User: How does a small protein grip a surface where greasy side chains sit among charged ones? The target is DNA polymerase subunit beta from Cyanobacteriota, and the design is a 63-residue minibinder.

Target: MTHSLSPTRVSGGITGNSEHLPEEQRLAPQEFELSVGQIFDRLQTTPEAISNFCHKWQIAELALFGSVLREDFRAEGEDPSDIDVLYLFSAEANYGLEIFEMQEQLETLFDRKVDFVSKKAILNSRNWLRRQNILNSHRIIYHAR

Starting binder: NSSEDDFTPEGLRRRAFLMRLMLKNLARMIERFLKRVLEDGEDIEDAFSDFLMNFMAQAFGLN

The predicted pose of the binder on its target:
């Protein structure tokens, strides 16, 4: 027994609607959804410190991905998880080796190893599965106005 | 904008400092790549491509 395709109906008027993710695609238990406070607890820092760092280095956007956003994050122990970070510079920024100093400073701020990854590199990656996984799960923690 | 300070002893020490940080990061990226292939069983070509792209992006400062 098969249903015919129903024609798509424009709902509620085109103006003002926002395209949100379907509610039924949410994860069943809420232990996957970290609050902003829980995220910054894991980072061991404050939004103000992140803002100061990003302003200093002309970073337009800073985001997290990977285990720091999941329950398998290892905060302590013999093999603590790295913090996986996506960065995007403002258009006027032009750095060479200073990127490695930024990573070192961020490791001091988080008191933890950091994997400092270019968002542009991910967006251009041929590894579409990794690209899709990162972009679907990443969480922005700083964005320049 | 006074990048000509690169030829002072202070400029040379800063350049050396940044190069040491680059080498530390490269070593860490290689270690991460090896763990992904040897311990996690990821495809070596995909893992190597990710390693190269990350290093090249950092080394050349993609906007």
């Amino acid at each position: 027994m098969t249903h015919s395709l129903s024609p798509t109906r424009v709902s509620g008027g085109i103006t003002g609607n926002s395209e949100h993710l379907p509610e039924e695609q949410r994860l069943a238990p809420q232990e996957f959804e970290l609050s902003v406070g829980q995220i910054f607890d894991r980072l061991q820092t404050t939004p103000e410190a992140i803002s100061n760092f990003c302003h200093k280095w002309q970073i337009a956007e800073l985001a997290l991905f990977g285990s720091v956003l999941r329950e398998d994050f290892r905060a302590e122990g013999e093999d603590p998880s790295d913090i996986d970070v996506l960065y995007l510079f403002s258009a006027e920024a032009n750095y060479g080796l200073e990127i490695f100093e930024m990573q070192e400073q961020l490791e001091t701020l988080f008191d933890r190893k950091v994997d400092f990854v270019s968002k542009k590199a991910i967006l251009n990656s041929r590894n579409w599965l990794r690209r899709q996984n990162i972009l679907n799960s990443h969480r922005i923690i700083y964005h320049a106005r | 904008n006074s990048s000509e300070d690169d030829f002072t002893p202070e400029g040379l020490r800063r350049r050396a400092f940044l190069m040491r940080l680059m080498l530390k990061n490269l070593a860490r990226m290689i270690e991460r790549f090896l763990k992904r292939v040897l311990e996690d069983g990821e495809d070596i070509e995909d893992a190597f491509s990710d390693f190269l792209m990350n290093f090249m992006a950092q080394a050349f400062g993609l906007n």

Expert: It has to cover nonpolar surface without stranding charges away from water or a partner. Every structure here, and every gain, loss or tie, is computed rather than measured.

User: Binder L21, in helix 2, rests against target F100, E101 and E104. Does L21I leave binding intact?

Expert: Yes, predicted binding is essentially untouched. Isoleucine loses E101 but keeps the other two, and binder F55 reaches F100. The starting design remains the incumbent, the best so far.

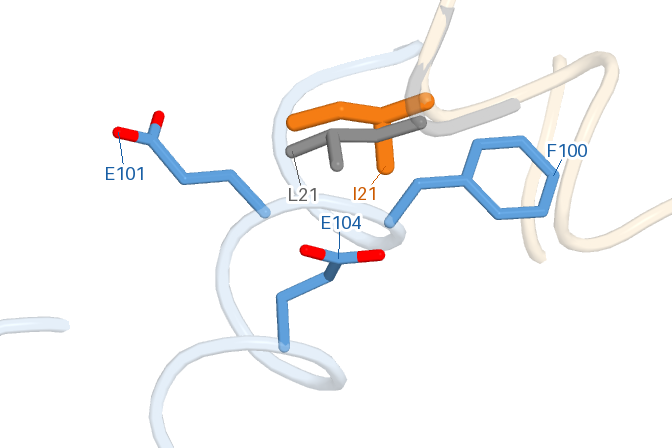
L21I, with the old side chain gray, the new one orange, and target F100, E101 and E104 blue. Throughout, dashed lines are the polar contacts of just the one model drawn; the discussion ignores those that don't recur across predictions.

User: Neither K35 in binder helix 2 nor F51 in helix 3 has a steady partner. Does the K35R/F51M variant retain less affinity?

Expert: No, it is predicted to hold more and becomes the incumbent. R35 forms a salt bridge with target D79, though near the like-charged R74; M51 makes no lasting contact. The bridge may help, but neither substitution is tested alone.

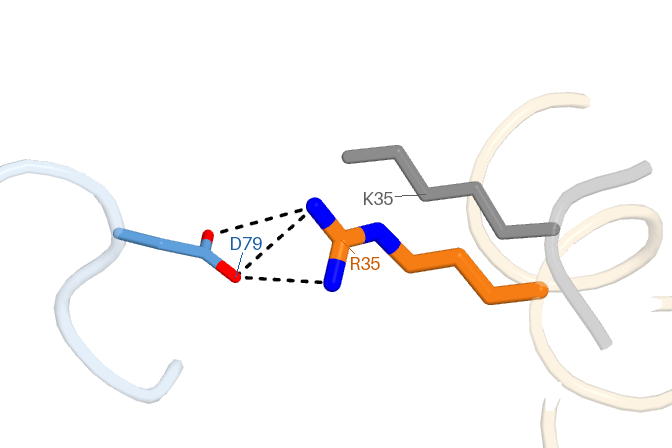
K35R beside target D79.

User: Binder Q58, in helix 3, touches target I99 and F100 and hydrogen-bonds to the F116 backbone. Does Q58F sacrifice binding strength?

Expert: Yes, modelled strength falls, so it is set aside. The ring meets target G96, L97 and F100, perhaps without repaying the lost hydrogen bond.

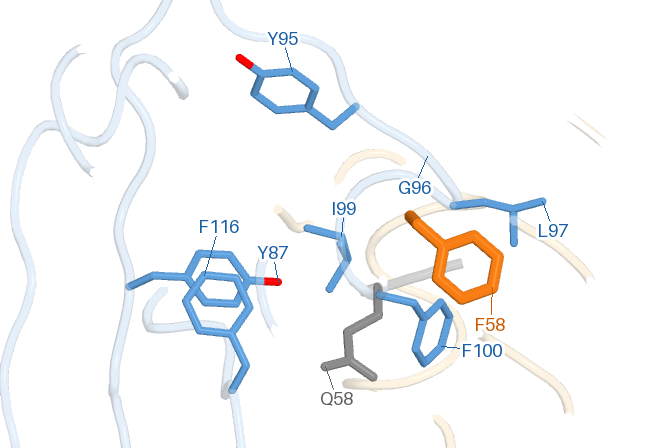
Q58F among target G96, L97, I99, F100 and F116.

User: Binder R28, in helix 2, pairs with target E107 and touches K113. Does R28E, together with that same Q58F, leave affinity unchanged?

Expert: No, predicted affinity actually increases, and both carry forward. F58 again meets target G96, L97 and F100, so R28E makes the difference on this background. E28 itself sits awkwardly near E107, suggesting an indirect benefit: binder K24 now bridges to E107, while binder N25 and M53 settle against target Q103 and N124, respectively.

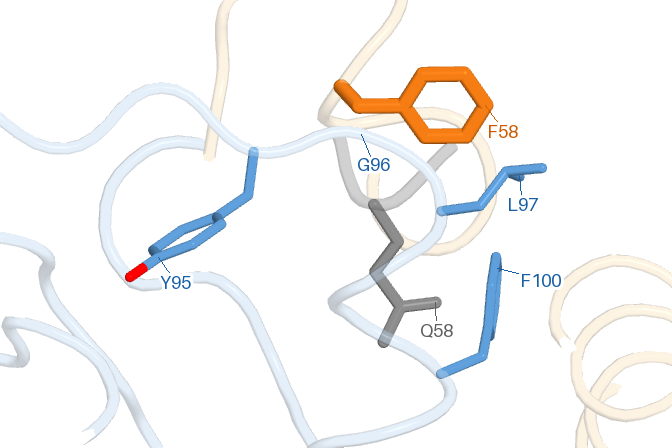
Q58F near target G96, L97 and F100, with the old binder laid onto the new pose.

User: In which direction does L21K push binding, replacing the leucine against target F100, E101 and E104?

Expert: Sharply downward, in the prediction. Lysine bridges to E104 but leaves F100 and E101, and binder K24 loses its own E104 bridge. Since isoleucine is tolerated, nonpolar cover for F100 probably matters.

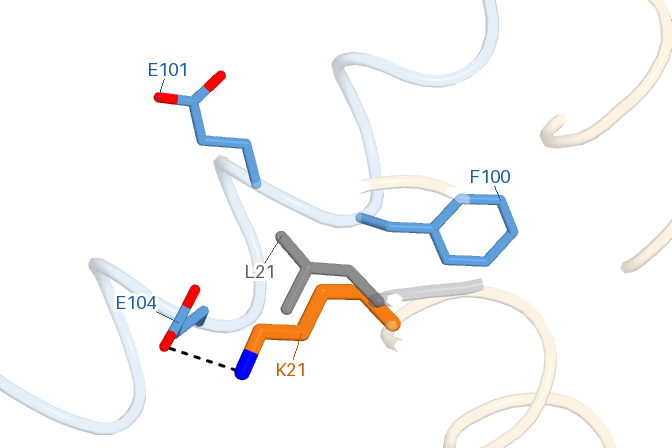
L21K with target F100, E101 and E104.

User: In binder helix 3, S49 grazes target R126, and F58 lies against target G96, L97 and F100. Does S49W with F58L leave binding intact?

Expert: No, the pair impairs predicted binding. W49 stays peripheral, while L58 contacts target Y87, I99 and F100. Leaving G96 and L97 may cost something, but either substitution could be responsible.

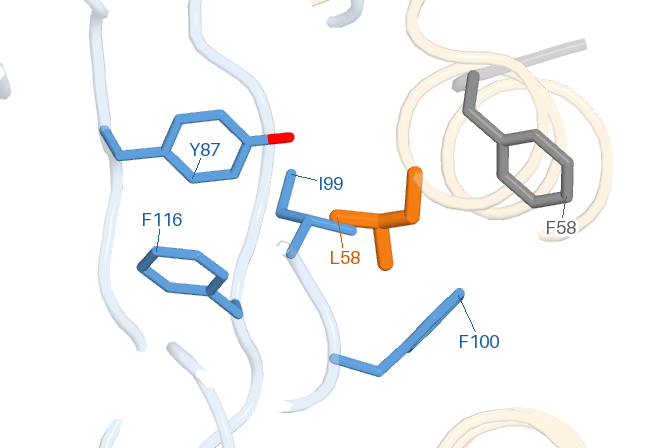
F58L near target Y87, I99 and F100, with the old binder overlaid on the new pose.

User: Binder L18, in helix 2, nestles against target L97, E98 and E101. Does the L18F variant retain less affinity than the incumbent?

Expert: Yes, far less is predicted. The ring keeps only L97, and binder R14, F17 and L21 all lose E101, suggesting that its bulk displaces this stretch of helix.

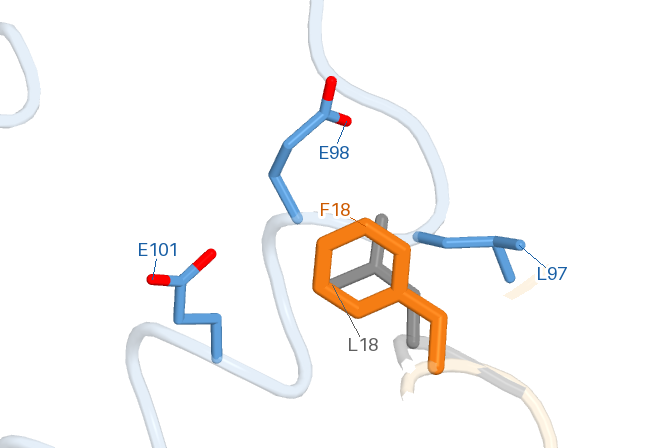
L18F with target L97, E98 and E101.

User: Does S49Q, at the serine that just brushes target R126, sacrifice strength?

Expert: Yes, computed strength falls steeply. Glutamine also only brushes R126. Binder F58 trades target G96 and L97 for I99, but the local contacts do not explain the loss.

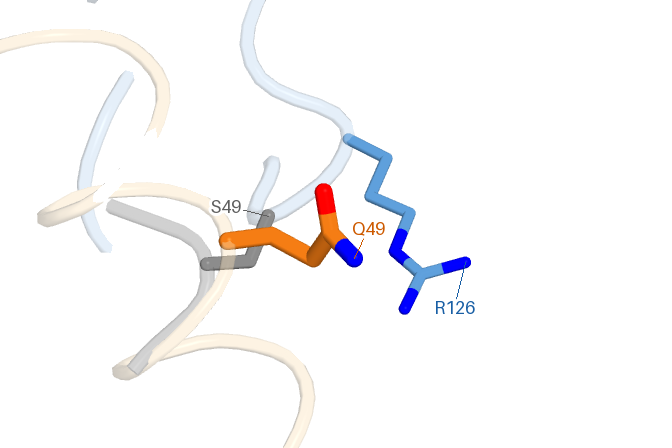
S49Q beside target R126.

User: Binder R36, in helix 2, leans on target R130 despite their like charges; binder D46, in helix 3, bridges to target R126 and touches N127. Does R36K with D46A leave affinity intact?

Expert: No, predicted affinity drops greatly. K36 stays near R130's charge without the packing, and A46 loses the bridge and scarcely reaches N127. Either loss could matter.

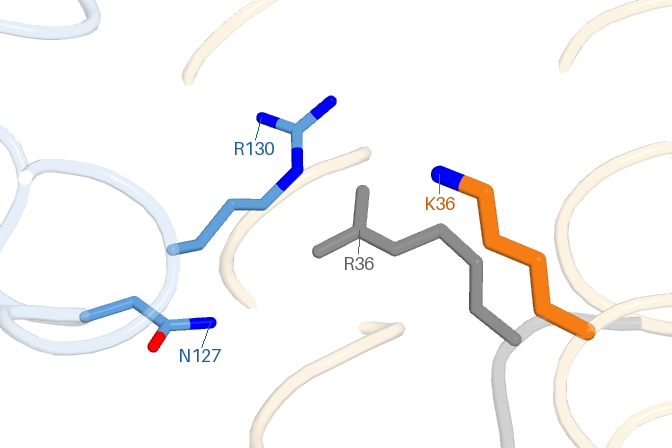
R36K near target N127 and R130.

User: Which way does L18W push binding, at the leucine touching target L97, E98 and E101?

Expert: Far downward, by prediction. The variant cannot be placed reliably, so its contacts are unknown, though excess bulk would fit the phenylalanine result too.

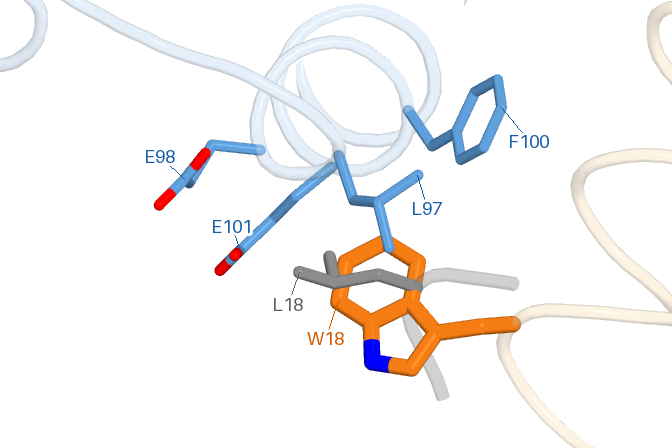
L18W with target L97, E98, F100 and E101.

User: Binder R32, in helix 2, bridges to target D82 and D115. Binder N54, in helix 3, touches target V117 and hydrogen-bonds to the F116 and S118 backbone. Does R32K with N54Q leave binding intact?

Expert: No, modelled binding is badly impaired. K32 pairs with target D84 and D115, Q54 swaps its backbone bonds for one to D115, and binder R35 loses target D79. Exact reach seems to matter at one or both positions.

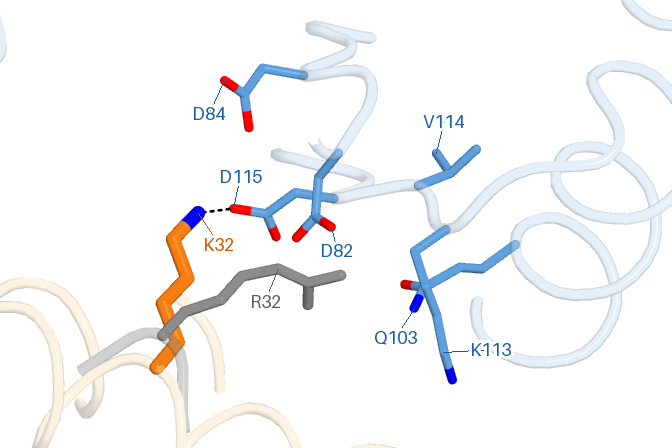
R32K near target D82, D84 and D115.

User: Binder N25, in helix 2, touches target F100 and hydrogen-bonds to Q103. Does the N25Q variant retain less affinity?

Expert: No, it is expected to hold more, and it becomes the incumbent. Glutamine keeps those contacts and adds a hydrogen bond to target E107, plausibly thanks to its extra methylene. Binder E28 also settles against target K113.

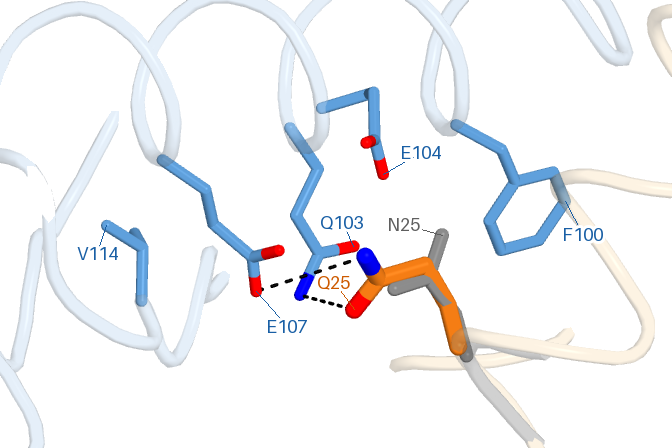
N25Q with target F100, Q103 and E107.

User: In binder helix 2, F17 lies against target E101, and E28 now pairs with target K113. Does F17R with E28R sacrifice strength?

Expert: Yes, predicted strength declines. The arginines bridge to target E101 and E107, but binder R14 and K24 lose those same partners, with R14 turning to target E98. The new bridges may largely just replace existing ones.

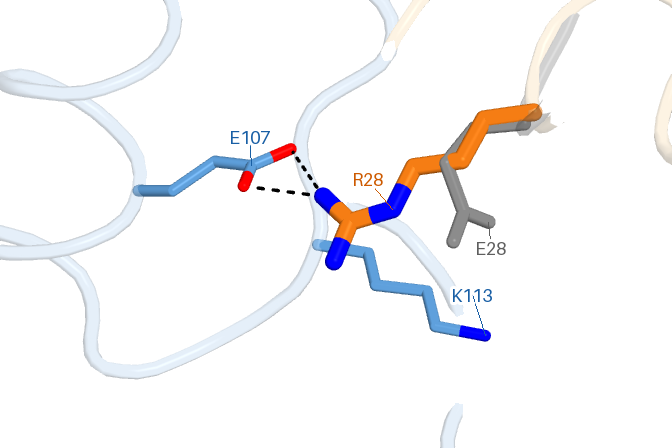
E28R with target E107 and K113.

User: On this incumbent, L18 still touches target L97, E98 and E101. Does L18F leave affinity intact here?

Expert: No, computed affinity again drops sharply. F18 keeps L97 and E98, yet it and binder R14 and F17 lose E101, again suggesting a poor fit for a ring.

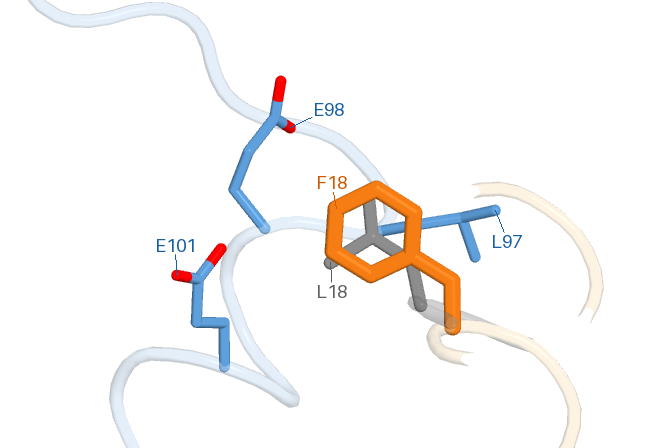
L18F beside target L97, E98 and E101.

User: Binder F17 touches target E101, while binder A57, in helix 3, skims target Y87 and S118. In which direction does F17H with A57H push binding?

Expert: Steeply downward, as modelled. H17 has no stable partner. H57 meets target S118, K120 and A121, exactly those that binder L62 loses, so it may crowd out that loop residue. The two effects cannot be separated.

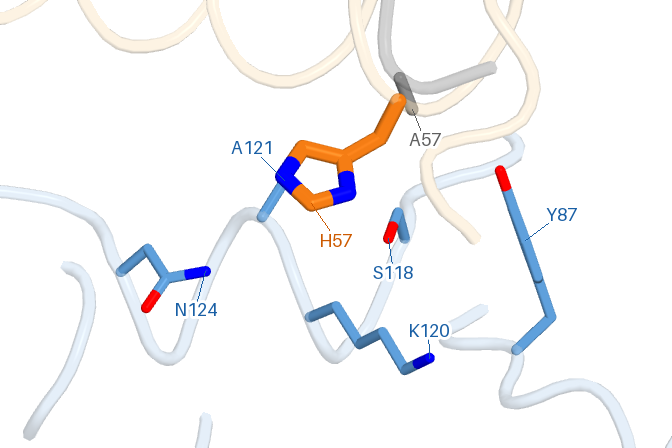
A57H among target Y87, S118, K120 and A121.

User: Binder R14, in helix 2, bridges to target E101. Binder D50, in helix 3, bridges to target R130 and hydrogen-bonds to S125 and N127. Does R14L with D50E leave binding intact?

Expert: No, predicted binding suffers greatly. L14 makes no steady contact, and E50 keeps R130 but loses the hydrogen bonds. Either missing polar anchor could account for it.

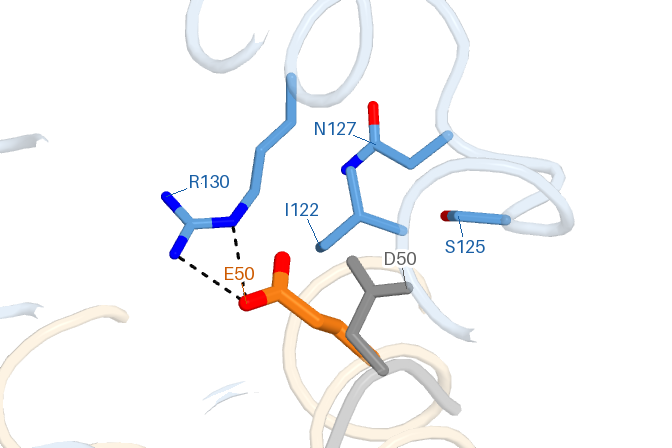
D50E near target S125, N127 and R130.

User: Which design comes out best?

Expert: The one carrying N25Q, R28E, K35R, F51M and Q58F. It is predicted to bind far better than the start, with a confidently modelled interface.

Final binder: NSSEDDFTPEGLRRRAFLMRLMLKQLAEMIERFLRRVLEDGEDIEDAFSDMLMNFMAFAFGLN

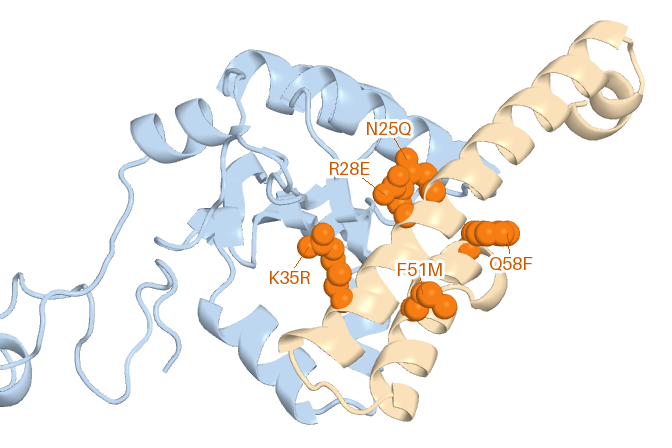
The final complex, with the target pale blue, the binder pale orange and side chains that differ from the start as orange spheres.

User: What does this target want from a binder?

Expert: The predictions favor nonpolar cover over target L97 and F100: leucine at binder position 18 and leucine or isoleucine at 21, alongside M22, F55 and F58. That last ring appears in an improved variant only once E28 accompanies it.

Around this patch, they favor polar side chains of suitable reach. The clearest single gain is binder Q25, spanning target Q103 and E107. The best design also sets binder R14, K24, R32 and R35 against target carboxylates, D50 against the target's S125, N127 and R130, and N54 against the target backbone, though none of these is tested alone.

They disfavor aromatic bulk at binder position 18, lysine at 21 and glutamine at 49. They also advise caution with seemingly conservative swaps in the polar network, and with new contacts that take a neighbor's partner.